Engineer: The target is a Uma2 family endonuclease from a Terriglobia bacterium: MSTTALVTSEQYLALPDEFDRSGNRIKDELIGGEIVRMALPSNRHDRIKNLINQLLILYLASHQELGLESLVEMGAEVTKHDVFVPNVSVVKHDRQTSEARVFQGAPDLAIEVVSPSDSASHLKAKVDAYLKNGSQTVWVVYPDTRSVVVHSGDSAREFKADQKIEDPLLPDFFTPVSTFFNLT

The starting minibinder is: SNEDLKPPIKAIEEVLEEFDITVDQIEAFLDGDGSYEPDPEDFGMSAYNVRELMEFVLWAMRNR

Computed backbone of the complex, before any changes:
């Protein structure tokens, strides 16, 4: 059968779980109507993801007036053709619902930690989709250069080393970017 | 300088003070002895994230 038809989020979310030969659930995303298999994360990627979340929750514990919560590896139905799984996301509390299989819409902040297997075109498509569909900012975290690019609207700013991320969702975020990579 | 390798101690001490918790209580929680049980709603986060927070705080205080 031809594979030119785009997969919808409804079709994608209705697919049964698949498992590899070791019994692990195969993970994927829907990007622009294409089912894209997620690479197995390296230990370093997992540690960076976990450390970013730990630094975020430390900040958020002292900033509960912002009404925000972080989520780790929570699927998000961003459009009818996009179901993403950001490594970390930050959402306003009032957007949470216990009935949904995936978060509805783009999170307020999406954080993507790049791996060597990621397609540059898929990453760009995800960033564009997040921003067009409700994300205030998107962080793209580059382990190889130990840097973070914060995308906001049509702009992008790179932060690295002793620079602290400036994100309007997270006023006075306290952490130098190098910290995301050094606590291992 | 080694500042990039330091835990964020000021932020951590602010959390300990704000929630009126001690390192000993955090150890008790993580050991599962039942003497301290943080309520996720007090922290505005999931039980998963509360545990992640406590593990991070303990690590940082031991390495300050």
């Amino acid at each position: 059968m031809s594979t030119t038809a785009l997969v919808t989020s409804e079709q994608y979310l209705a697919l049964p779980d698949e498992f590899d030969r070791s019994g692990n659930r195969i993970k994927d995303e829907l990007i622009g109507g294409e089912i894209v298999r997620m690479a197995l994360p390296s230990n370093r990627h997992d540690r960076i993801k976990n450390l970013i979340n730990q630094l975020l929750i430390l900040y958020l514990a002292s900033h509960q007036e912002l009404g925000l919560e972080s989520l780790v590896e929570m699927g998000a139905e961003v459009t009818k053709h996009d179901v993403f799984v950001p490594n970390v996301s930050v959402v306003k509390h009032d957007r949470q619902t216990s009935e949904a299989r995936v978060f509805q819409g783009a999170p307020d902040l999406a954080i993507e930690v790049v791996s060597p297997s990621d397609s540059a075109s898929h990453l760009k498509a995800k960033v564009d989709a997040y921003l067009k569909n409700g994300s205030q900012t998107v962080w793209v975290v580059y382990p190889d250069t130990r840097s973070v690019v914060v995308h906001s609207g049509d702009s992008a700013r790179e932060f690295k080393a002793d620079q602290k991320i400036e994100d309007p969702l997270l006023p006075d975020f306290f952490t130098p970017v190098s910290t995301f990579f050094n606590l291992t | 300088s080694n500042e990039d390798l330091k835990p964020p101690i000021k932020a951590i001490e602010e959390v300990l003070e704000e929630f009126d918790i001690t390192v000993d209580q955090i150890e008790a929680f993580l050991d599962g002895d039942g003497s301290y049980e943080p309520d996720p709603e007090d922290f505005g986060m999931s039980a998963y994230n509360v545990r992640e927070l406590m593990e991070f705080v303990l690590w940082a205080m031991r390495n300050r």

Analyst: All structures and binding changes here are computed predictions, not laboratory measurements.

Engineer: Binder A60, in helix 3, has no stable target contact. What does A60->L do?

Analyst: Predicted affinity is much lower. The leucine only grazes target L58, while binder I12 and V15 lose their packing there. The extra bulk may disturb how the helices sit around L58.

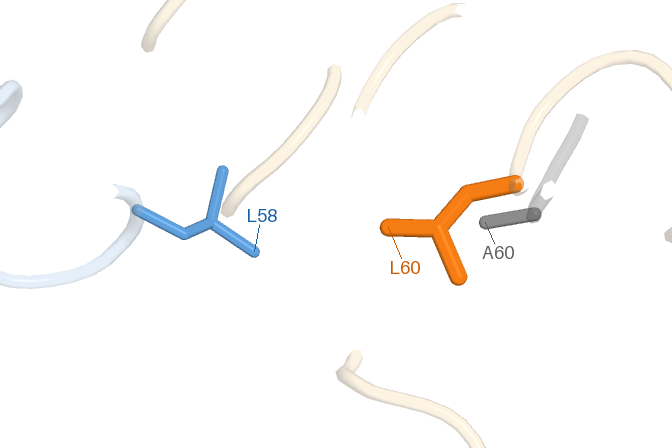
A60->L near target L58, with the old side chain gray, the new one orange and target residues blue. These views use one predicted model apiece and draw its polar contacts as dashes; the discussion ignores those that don't recur across predictions.

Engineer: What about L53->F + F56->T? In helix 3, binder L53 lies against target I57 and L58, and binder F56 against target L51, Q54, L55, L58 and L183.

Analyst: Predicted binding is greatly reduced, and no reliable pose emerges. The fit to this largely hydrophobic patch probably suffers, though neither substitution can be blamed alone.

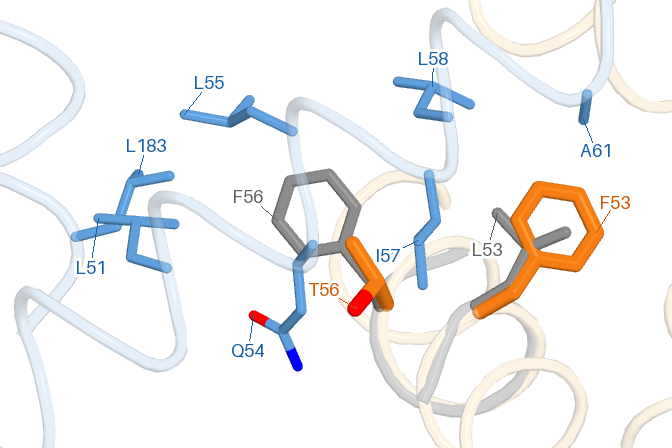
L53->F + F56->T laid onto the earlier pose, with target L51, Q54, L55, I57 and L58.

Engineer: And L53->R alone, at that contact with target I57 and L58?

Analyst: Predicted affinity is far lower, and the binder cannot be placed with confidence. Burying a charge against these nonpolar side chains is likely costly.

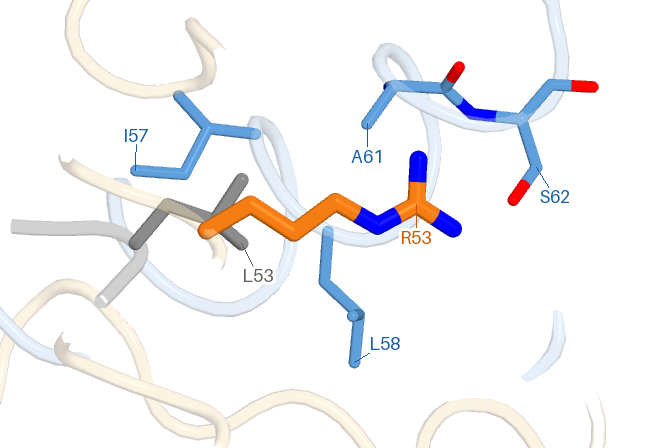
L53->R laid onto the earlier pose, with target I57, L58, A61 and S62.

Engineer: Binder W59, also in helix 3, rests on target L183. How does W59->A fare?

Analyst: Predicted binding is essentially unchanged, so the starting design remains the current lead. Alanine makes no lasting contact, while binder E18 gains a hydrogen bond to target S62. The tryptophan appears dispensable.

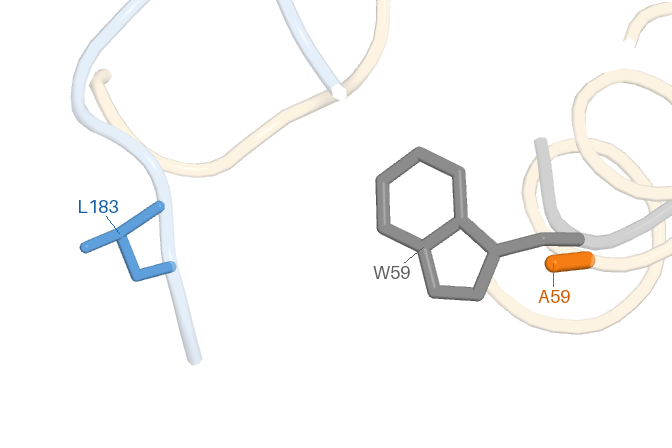
W59->A beside target L183.

Engineer: Binder loop residue F43 only brushes target A61 and Q64. What happens with F43->L?

Analyst: The variant has lower predicted affinity. A backbone hydrogen bond to target Q64 passes from binder D42 to L43, and binder M45 loses target A61. Phenylalanine may help hold the loop in shape.

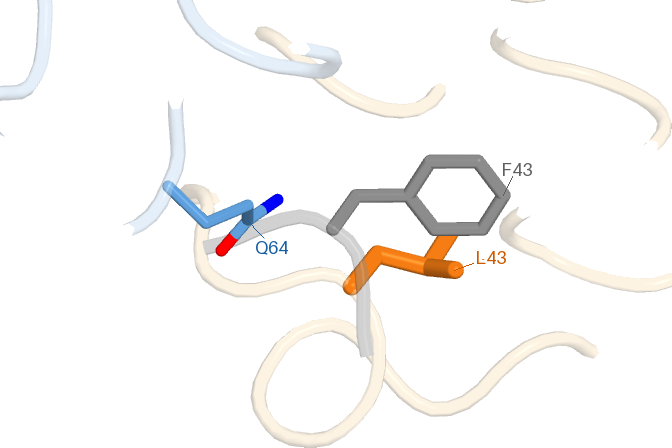
F43->L beside target Q64.

Engineer: Its neighbor G44 lightly touches target Q64, L68, E69 and H93. What does G44->N give?

Analyst: About the same predicted affinity, so it is not kept. Asparagine hydrogen-bonds to target Q64, but that may merely replace bonds to water.

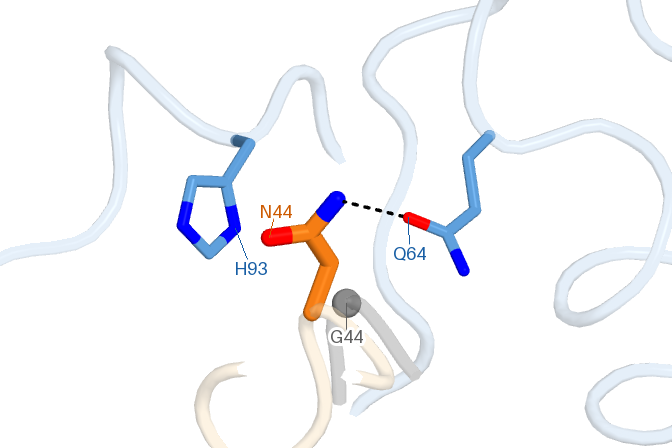
G44->N with target Q64 and H93.

Engineer: Consider I12->A + E52->Q. Binder I12, in helix 1, contacts target L58, and binder E52, in helix 3, hydrogen-bonds to target Q54.

Analyst: Predicted binding is improved, and this variant becomes the current lead. Binder Q52 keeps the bond to target Q54 and adds a backbone one, while binder A12 hardly reaches target L58. Binder D4, P7 and E18 gain contacts with target T179, F174 and S62, respectively. A neutral amide may suit the site, or alanine may let helix 1 settle differently; their effects cannot be separated.

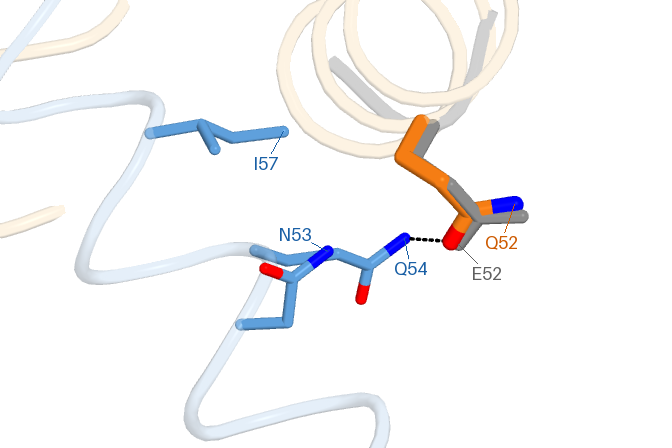
E52->Q with target N53, Q54 and I57.

Engineer: Binder E18, in helix 1, now hydrogen-bonds to target S62, and binder E55, in helix 3, skims target Q54. What of E18->M + E55->T?

Analyst: Predicted affinity is lower than the current lead's. Methionine touches target S62 without the hydrogen bond, and threonine has no stable contact. Losing that polar pairing may contribute.

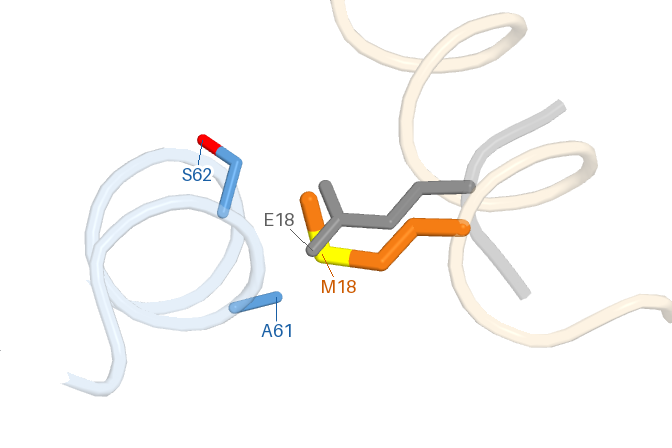
E18->M with target A61 and S62.

Engineer: How about V15->A + M45->Q? Binder V15, in helix 1, grazes target L58, A61 and S62, while the binder's loop sets M45 against target I57 and A61.

Analyst: Predicted binding is sharply reduced. Alanine only brushes target L58. Glutamine instead meets target E69 and hydrogen-bonds to the backbone of target L68, possibly a poor trade for methionine's hydrophobic packing.

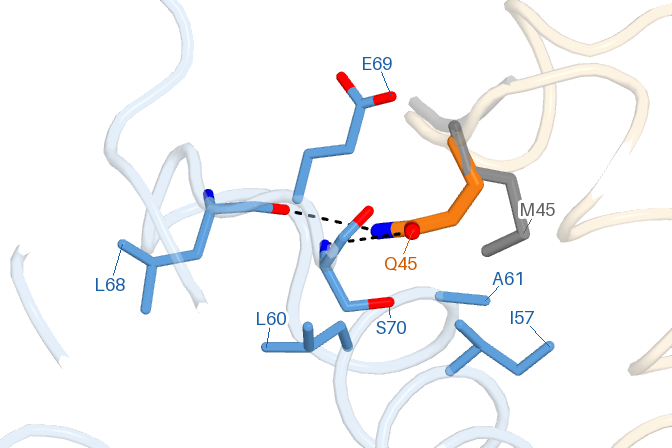
M45->Q with target I57, A61, L68 and E69.

Engineer: And P8->Y + F56->L? In the current lead, P8 of helix 1 contacts target L55 and F174, and binder F56 covers target Q54, L55, L58 and L183.

Analyst: This pair has much lower predicted affinity. Tyrosine keeps proline's partners and adds target T175 and T179, hydrogen-bonding to the latter, while leucine retains only target Q54 and L58. Binder D4 and E18 lose their hydrogen bonds. Tyrosine may displace helix 1, leucine may underfill its patch, or both.

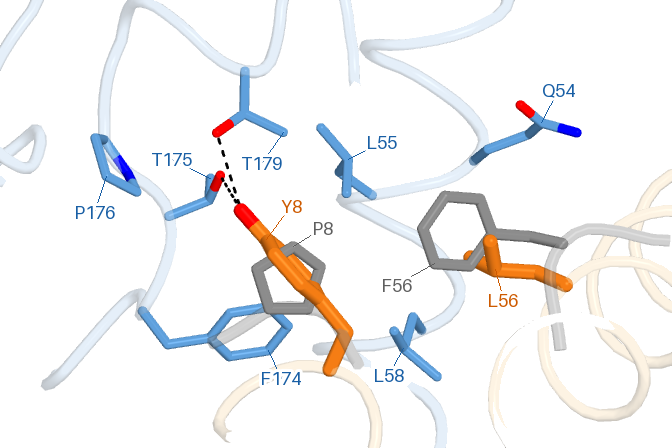
P8->Y + F56->L with target Q54, L55, L58, F174, T175 and T179.

Engineer: In the binder's loop, D42 makes a backbone hydrogen bond to target Q64, and M45 touches target I57 and A61. What does D42->E + M45->L do?

Analyst: It greatly reduces predicted binding. Glutamate preserves the backbone bond, and leucine keeps target I57 but loses A61. Methionine's longer, flexible chain may fit better, although the substitution at 42 could also matter.

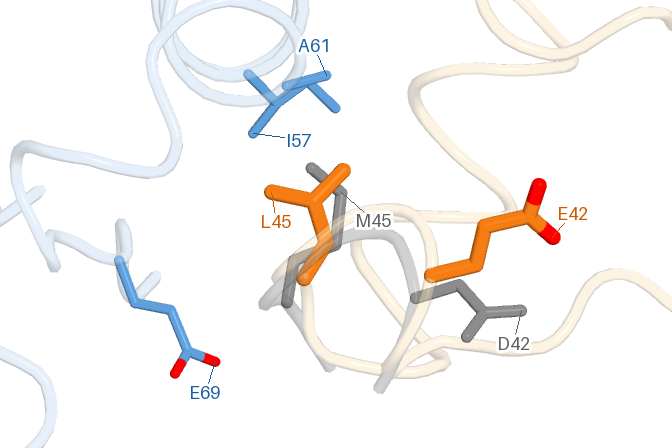
D42->E + M45->L with target I57, A61 and E69.

Engineer: What about V15->F, where the binder's valine just reaches target L58, A61 and S62?

Analyst: Predicted affinity is higher, so it joins I12->A + E52->Q in the current lead. The ring lies against target L58 and A61, plausibly filling space that valine leaves open. Binder E18 adds packing with target S62, and binder P7 moves from target F174 to P176.

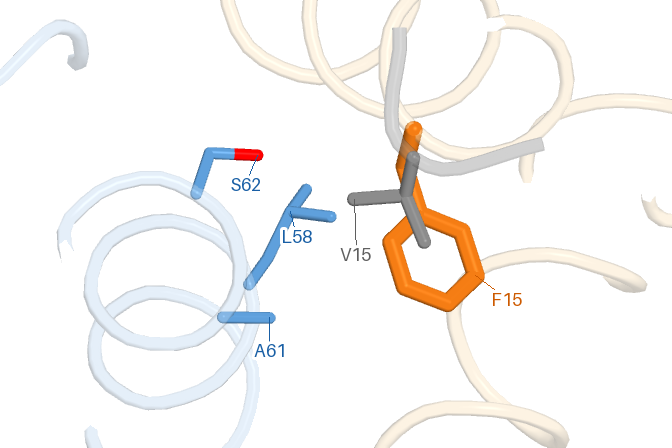
V15->F with target L58, A61 and S62.

Engineer: Binder loop residue E41 has a marginal contact with target Q64. How does E41->D compare?

Analyst: Predicted binding is effectively unchanged, and the current lead stays. Aspartate has no persistent contact, suggesting that this touch contributes little.

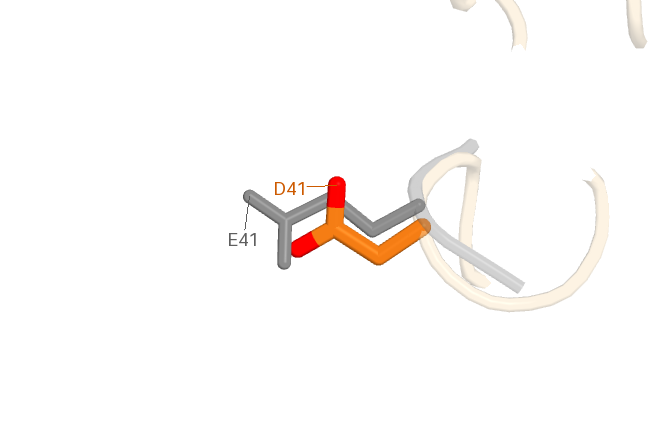
E41->D, with no target residue close enough to be drawn.

Engineer: Binder F56 now sits against target L51, Q54, L55 and L58. What follows from F56->H?

Analyst: Lower predicted affinity. Histidine touches and hydrogen-bonds to target Q54 but loses the leucines. A smaller, polar ring probably cannot replace phenylalanine's hydrophobic coverage.

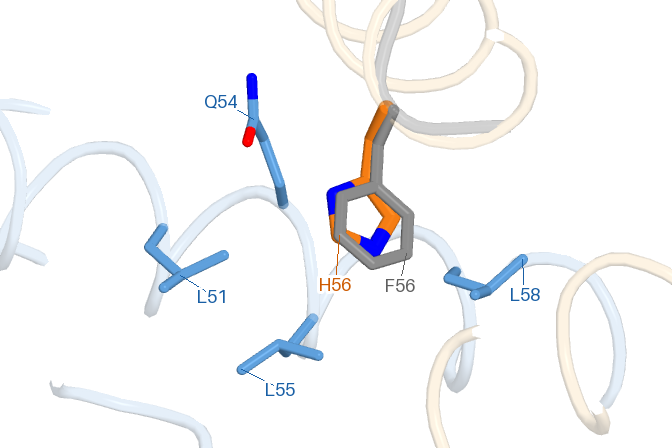
F56->H with target L51, Q54, L55 and L58.

Engineer: And E18->F + N49->D? Binder E18 touches and hydrogen-bonds to target S62. Binder N49, in helix 3, contacts target I57 and hydrogen-bonds to target N53 and the backbone of target S70.

Analyst: Predicted binding is severely reduced, with no trustworthy pose to show new contacts. Aspartate lacks asparagine's side-chain hydrogen-bond donor and would put a charge beside target I57, while a phenyl ring cannot replace glutamate's bond. Either could be responsible.

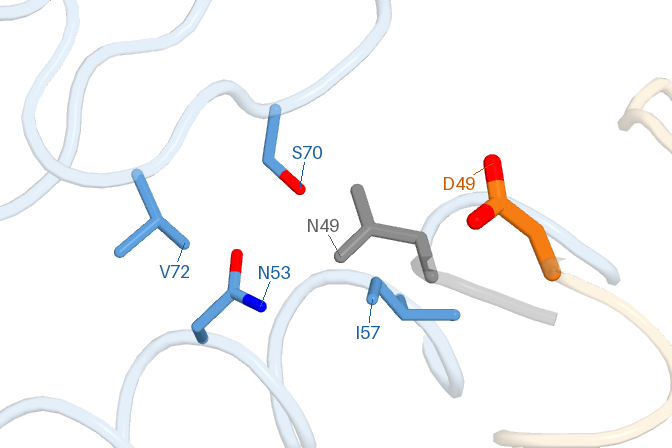
N49->D laid onto the earlier pose, with target N53, I57, S70 and V72.

Engineer: What does A11->G + E18->D do? In binder helix 1, A11 rests against target L58 and F174, and E18 pairs with target S62.

Analyst: Predicted affinity is lower. Glycine only skims target L58, and aspartate scarcely reaches target S62. Both may be too short, and glycine may also loosen the helix.

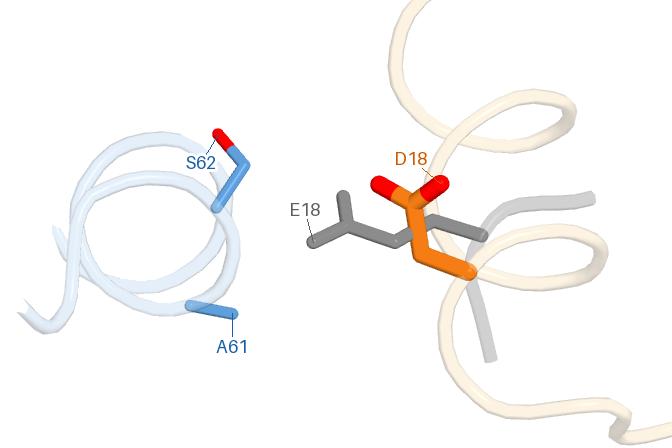
E18->D with target A61 and S62.

Engineer: Which design comes out best overall?

Analyst: The one carrying I12->A + V15->F + E52->Q, whose predicted binding is greatly improved over the start: SNEDLKPPIKAAEEFLEEFDITVDQIEAFLDGDGSYEPDPEDFGMSAYNVRQLMEFVLWAMRNR

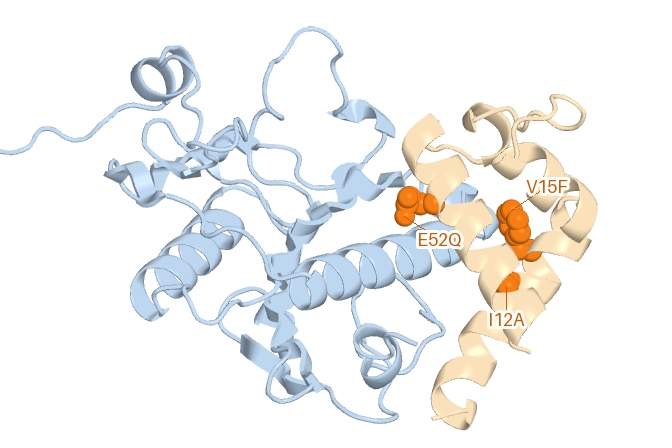
The final complex, with the target pale blue, the binder pale orange and side chains that differ from the start as orange spheres.

Engineer: What does this target want from a binder?

Analyst: The predictions favor hydrophobic coverage of the target helix bearing L51, L55, I57, L58 and A61. On the binder, that means phenylalanines at 15 and 56, leucine at 53, and probably methionine at 45 and alanine at 11. Around these, the favored design pairs binder Q52 with target Q54, binder N49 with target N53 and S70, and binder E18 with target S62. The evidence for binder positions 11, 18, 45, 49 and 52 comes only from paired substitutions, so it is less certain.

The predictions disfavor arginine at binder position 53, histidine at 56, and leucine at 43 or 60, while positions 41, 44 and 59 tolerate the substitutions tried. An added hydrogen bond does not ensure higher predicted affinity, especially when it comes at the expense of hydrophobic packing.